The target was a HicB-like antitoxin domain protein from a toxin-antitoxin system. Its site combined the exposed face of a β-sheet with a neighbouring helical surface and nearby loops, and the binder was an 83-residue minibinder.

Target sequence: MKMARFSATIWREGKAYLSKCPELNVASAGDTPHEAHENLKEAVELYLENAGKLGMLKELDAMMTSDEKYTTTLDLAIS

Starting binder sequence: SLVVRPGLRELRKSDYGFVEFESPDGIRILVQPDERTDTTLAFVRLGDERVLAARDADGNIIVDEEYEYLIPLLREAFDLFEQ

The target's strands presented W11, E13, L18, K20 and N25 through G30, while its helical surface presented E42, A43, L46, Y47, N50, K53 and L54, with M56 in a loop beyond. Nothing here was measured: all structures and outcomes are predictions. Each trial was made on the parent, the best design up to that point.

Trial 1 combined T37I and F43I. Binder T37, in a loop, had touched target M56, and F43, on strand 4, had rested against target V26 and A43. Compared with the parent, the variant showed a large loss of predicted affinity and was dropped. I37 still met M56, but I43 kept only A43. The shorter, branched side chain probably could not span the hydrophobic surface between the target's sheet and helix, though T37I may have contributed.

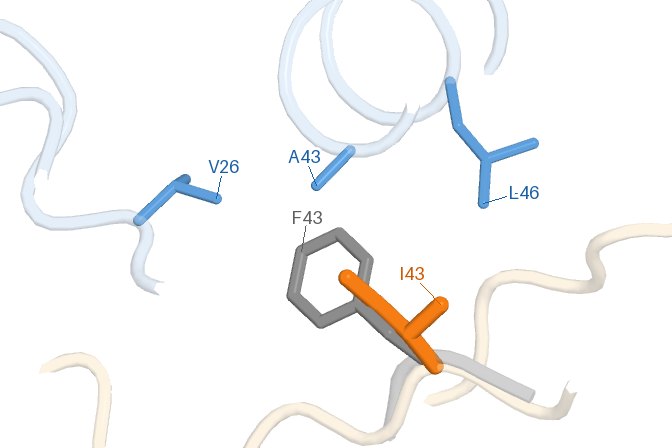
F43I near target V26, A43 and L46, with the old side chain gray, the new one orange and target residues blue. Throughout, dashed lines are the polar contacts of just the one model drawn; the discussion ignores those that don't recur across predictions.

Trial 2 paired F18Y with A54L. Binder F18, on strand 2, had lain against target L18 and A27, and A54, on strand 5, against target M56. The pair produced looser predicted binding and was discarded. Y18 lost A27, while the new leucine reached target L54 as well as M56. The added hydroxyl may have suited the nonpolar sheet patch poorly, or the leucine may have been too bulky.

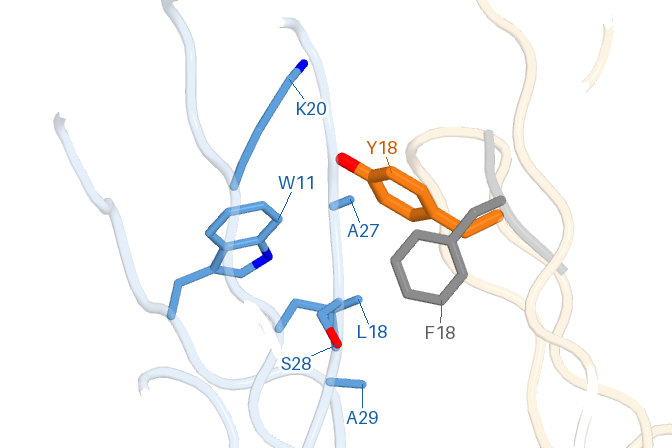
F18Y with target W11, L18, K20, A27, S28 and A29.

Trial 3 made F43W and A54P, changing the binder's contacts with target V26 and A43 and with M56, respectively. The computed verdict was detrimental, and the parent stayed. W43 extended to target L46 and Y47, and P54 added target L54, so broader contact did not bring a better result. The indole may have been oversized, and proline, lacking a backbone NH, may have disturbed its strand.

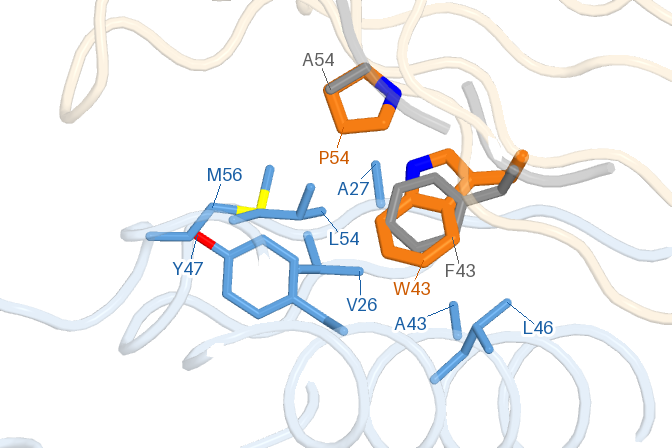
F43W and A54P with target V26, A27, A43, L46, Y47, L54 and M56.

Trial 4 concerned Q32Y and L52M. Binder Q32, on strand 3, had touched target V26 and A27 and hydrogen-bonded to the A27 backbone; L52, on strand 5, had sat among target L46, Y47, N50 and M56. The substitutions hurt predicted binding and were not kept. Both new residues retained those contacts, which therefore did not explain the loss. Nearby, binder D34 traded its hydrogen bond with target Y47 for one with N25, and binder T37 left M56.

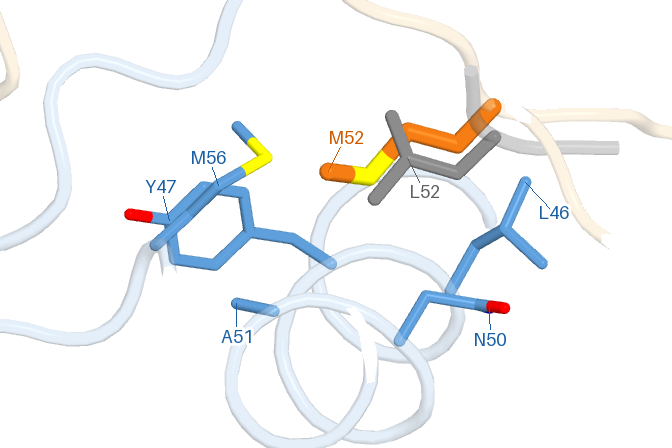
L52M with target L46, Y47, N50, A51 and M56.

Trial 5 introduced F43V and R45Y on strand 4. Binder F43 had covered target V26 and A43, whereas R45 had only grazed target N39. Relative to the parent, predicted affinity fell steeply, and the variant was dropped. The complex could not be modelled reliably, so no new contacts could be assigned. As with isoleucine, a small branched residue at 43 may have left a gap, although R45Y could have shared the blame.

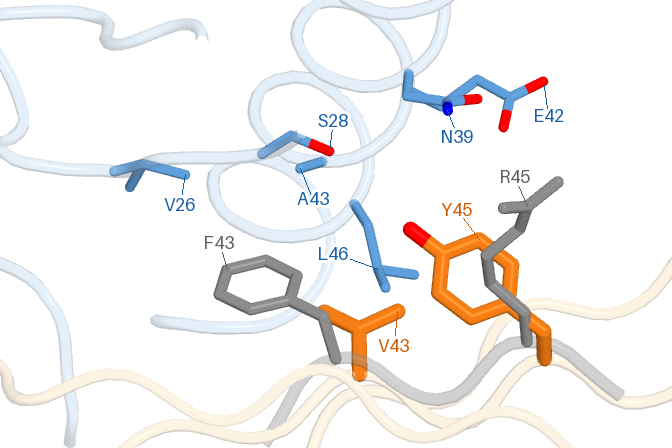
F43V and R45Y with target V26, S28, N39, E42, A43 and L46.

Trial 6 combined F18V and L30I. Binder F18 had contacted target L18 and A27, and L30, on strand 3, had leaned on target S28. Together they gave weaker modelled binding and were set aside. V18 only brushed A27, and I30 only skimmed S28 and A29. Both side chains branch close to the backbone, and valine in particular probably lacked the reach to cover the target's sheet.

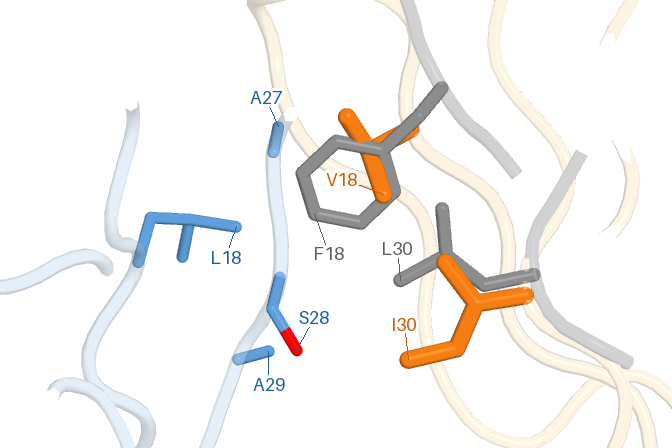
F18V and L30I with target L18, A27, S28 and A29.

Trial 7 made I62K and D64L. Binder I62, on strand 6, had touched target L54, and D64, in a loop, had formed a salt bridge with target K53. The computed verdict was beneficial, and the variant became the parent. K62 made little contact with L54, L64 lay against K53, and binder L52 gained target L54. Lysine has a long hydrocarbon stem, and covering it with leucine may have been worth more than an exposed salt bridge, although neither substitution was isolated here.

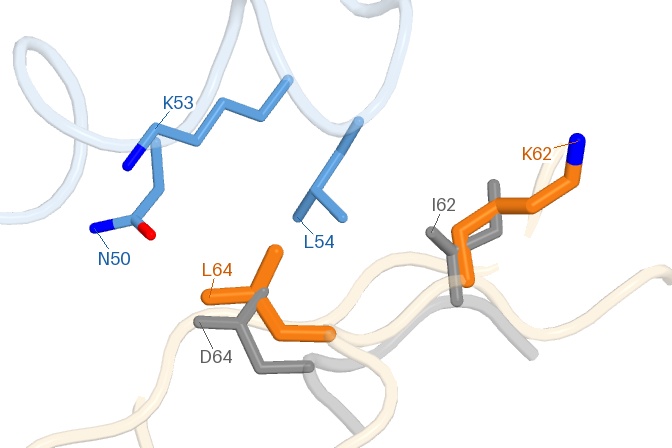
D64L and I62K with target N50, K53 and L54.

Trial 8 concerned F18L and T37R. In the new parent, binder F18 had touched target L18, A27, S28 and A29, and T37 had touched target K58. The pair helped predicted binding and was carried forward as the parent. Binder L18 kept all those partners except A29, while R37 hydrogen-bonded to target Y47 and the L24 backbone. Binder D34 and R36 also gained hydrogen bonds, to target N25 and the P22 backbone. Leucine apparently offered enough nonpolar reach, and arginine may have secured the loop, but the credit could not be divided.

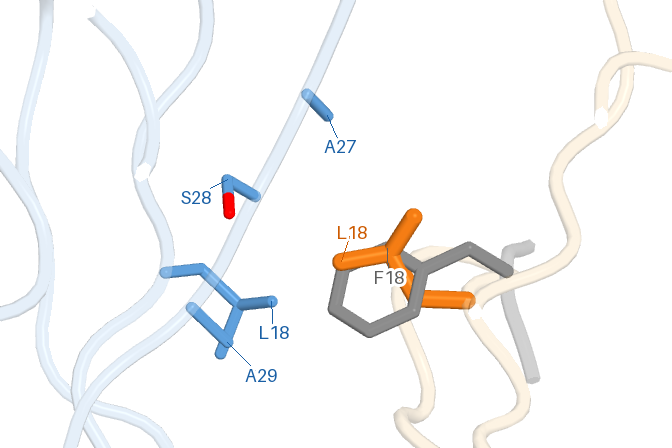
F18L with target L18, A27, S28 and A29.

Trial 9 paired L41F with R50N. Binder L41, on strand 4, had rested on target Y47; R50, on strand 5, had lain along target E42 and L46 and formed a salt bridge with E42. Against the parent, the variant showed lower predicted affinity and was dropped. F41 met V26 and M56 instead of Y47, and N50 kept its neighbours without the salt bridge. Binder D34 and R37 lost their bonds to target N25 and L24. Both the missing charge and crowding by the ring were plausible causes.

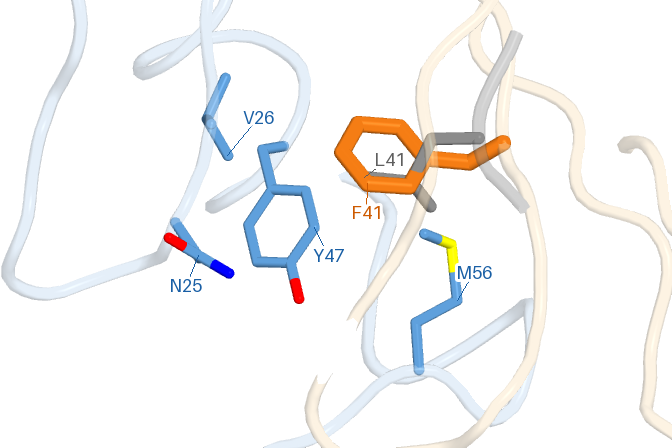
L41F with target N25, V26, Y47 and M56.

Trial 10 made Y16M and V51A. Binder Y16, in a loop, had touched target W11, K20 and A27, with hydrogen bonds to K20 and, through its backbone, to E13; V51 had just grazed target L46. The pair produced roughly equivalent predicted binding, so the parent stayed. M16 contacted target W11, L18 and A27 without those bonds, and A51 remained marginal. Nonpolar cover from methionine may have compensated for the lost polar contacts.

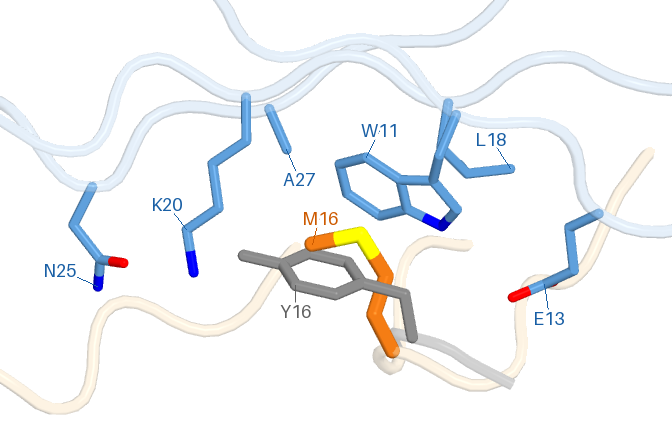
Y16M with target W11, E13, L18, K20, N25 and A27.

Trial 11 combined F43Y and R50S. Binder F43 by then had contacts with target V26, A43 and L46, and R50 had its salt bridge to E42 and its contact with L46. The computed verdict was strongly detrimental, and neither was kept. Y43 and S50 both lost L46, and serine offered E42 only a hydrogen bond. A hydroxyl in a hydrophobic patch and the removal of a complementary charge may both have been costly.

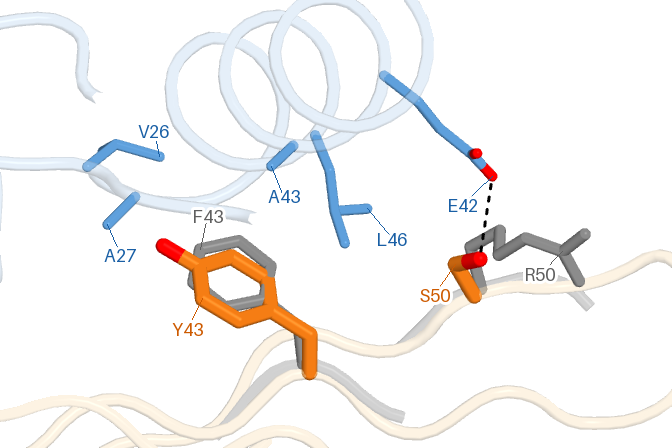
F43Y and R50S with target V26, A27, E42, A43 and L46.

Trial 12 concerned T39V and V51A. Binder T39, on strand 4, had no persistent target partner, and V51 had only brushed target L46. They left predicted binding essentially unchanged and were not adopted. V39 came lightly against target M56, and A51 still skimmed L46, suggesting that both positions were peripheral.

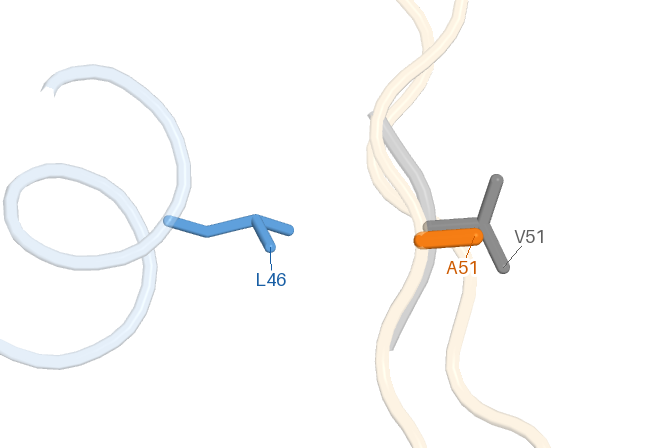
V51A with target L46.

Trial 13 paired D15R with V51A, again at the fringe of target L46. Binder D15, in a loop, had touched target E13 and made a backbone hydrogen bond to it, placing two negative charges close together. The variant's predicted affinity was about that of the parent, which stayed. R15 kept the bond and removed the like-charge pairing but formed no salt bridge, and A51 remained marginal. Water may already have screened the repulsion.

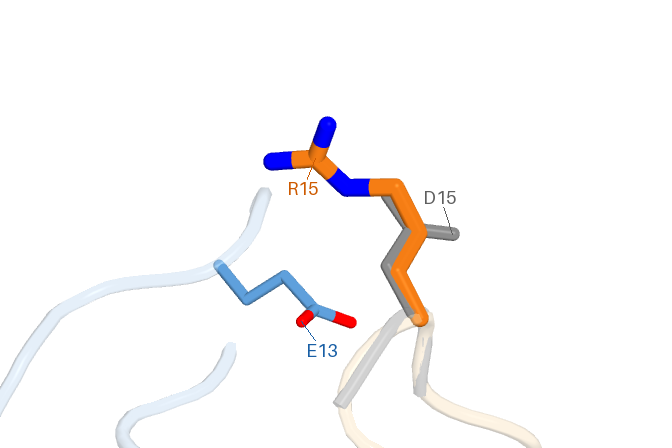
D15R with target E13.

Trial 14 made V3P and L30E. Binder V3 had no lasting contact with the target, while L30 had touched target S28. The pair gave comparable modelled binding and was not retained. P3 stayed off the interface, and E30 kept the S28 contact and added a hydrogen bond to it. Beside a serine, a polar residue was apparently as acceptable as leucine.

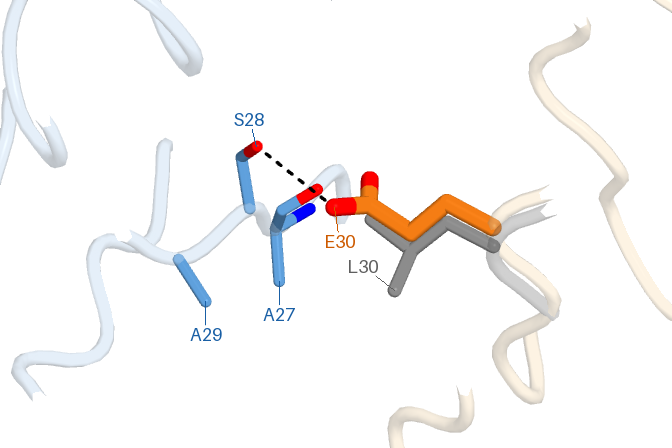
L30E with target A27, S28 and A29.

Trial 15 combined V19A with the reversion K62I. Binder V19 had no regular target partner, and K62 had only grazed target L54. The computed verdict was inconsequential, and the parent stayed. A19 made no steady contact, while I62 regained its hold on L54. Since restoring isoleucine cost nothing evident, D64L was the likelier source of the gain in trial 7.

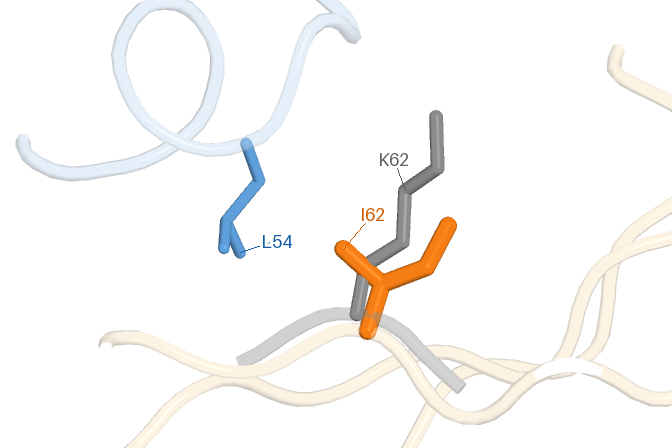
K62I with target L54.

Trial 16 concerned E35N and L64I. Binder E35, in a loop, had brushed target N25, and L64 had lain against target K53 and L54. The substitutions made little difference to predicted binding and were not kept. N35 stayed marginal, and I64 retained K53 but lost L54. Nonpolar contact with the lysine seemed to matter more than the exact shape at 64.

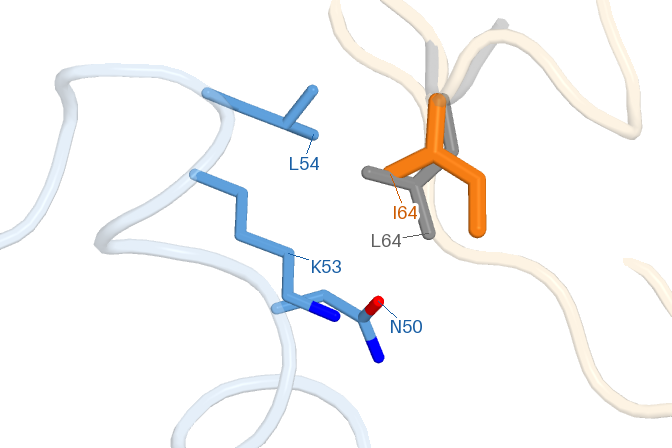
L64I with target N50, K53 and L54.

Trial 17 paired L41F with R50Q, replacing the binder's leucine on target Y47 and its arginine on target E42 and L46. Compared with the parent, predicted affinity dropped sharply, and the variant was discarded. F41 again turned to V26 and M56, and Q50 made only a hydrogen bond to E42. Binder D34, R36 and R37 lost bonds to target N25, P22 and L24. The loop's repeated loosening suggested crowding by F41, while the steeper fall than in trial 9 may have reflected glutamine missing L46, which asparagine had kept.

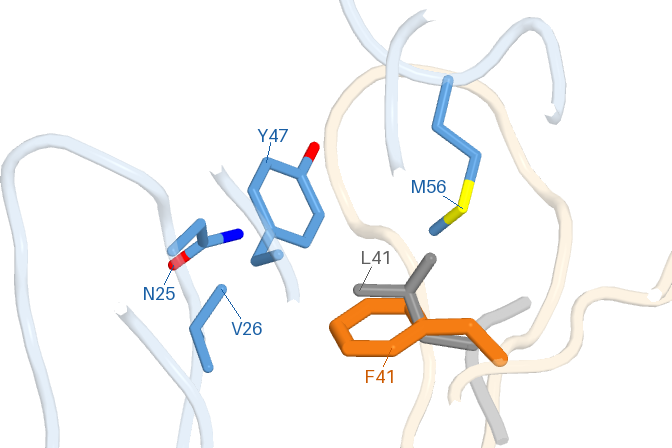
L41F with target N25, V26, Y47 and M56.

Trial 18 made F43Y and L64I. Binder F43 had spanned target V26, A43 and L46, and L64 had touched target K53 and L54. The pair produced looser predicted binding and was dropped. Y43 kept only A43, and I64 only K53. Because L64I had been tolerated in trial 16, tyrosine was the likelier cause, perhaps because its hydroxyl shifted the ring off the nonpolar surface.

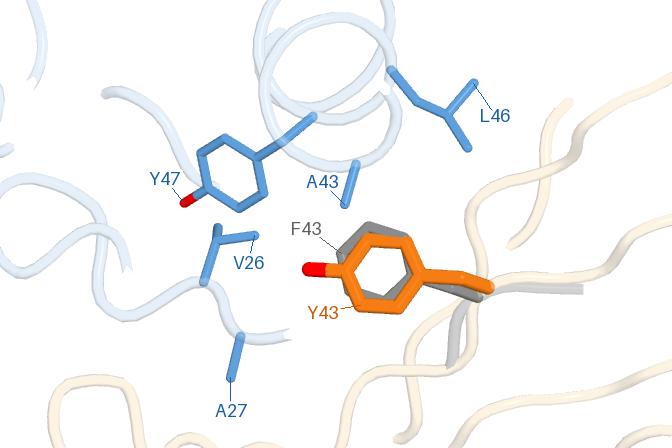
F43Y with target V26, A27, A43, L46 and Y47.

Trial 19 combined E35M and F43W. Binder E35 had sat at the edge of target N25, and F43 against target V26, A43 and L46. The computed verdict was detrimental, and the parent stayed. M35 remained marginal. W43 added target Y47, but binder L41 lost that residue and binder R50 lost target L46. The larger ring probably displaced its neighbours, consistent with trial 3.

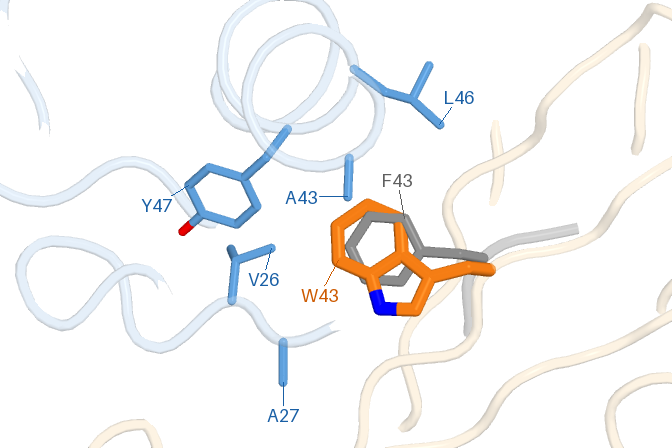
F43W with target V26, A27, A43, L46 and Y47.

The best design overall was the parent established in trial 8, carrying F18L, T37R, I62K and D64L. It was predicted to bind better than the starting design, and its interface was modelled with confidence.

Final binder sequence: SLVVRPGLRELRKSDYGLVEFESPDGIRILVQPDERRDTTLAFVRLGDERVLAARDADGNIKVLEEYEYLIPLLREAFDLFEQ

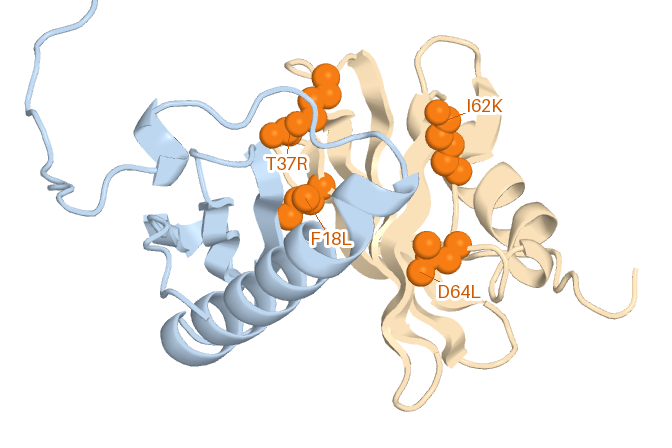
The final complex, with the target pale blue, the binder pale orange and side chains that differ from the start as orange spheres.

The predictions favored a closely fitted hydrophobic centre: phenylalanine at binder 43 against target V26, A43 and L46, leucine at 41 on target Y47, and leucine at 52 among target L46, Y47, N50, L54 and M56. Every variant with a smaller, larger or more polar residue at 43 fared worse, as did those with phenylalanine at 41, bulk or proline in place of A54, or Q32Y with L52M. All these changes came in pairs, so the individual preferences remained inferences.

Around that centre, the predictions favored leucine at binder 18 on the target's sheet, where variants with tyrosine or valine lost ground, and leucine or isoleucine at 64 against target K53. They also favored arginine at 50 opposite target E42 over shorter neutral residues, and a polar loop in which binder D34, R36 and R37 hydrogen-bonded to target P22 through N25 and to Y47. Binder positions 3, 15, 16, 19, 30, 35, 39, 51 and 62 each accepted a change with little predicted effect. The main things to avoid were poorly sized residues in the centre and added bulk that cost neighbouring residues their contacts.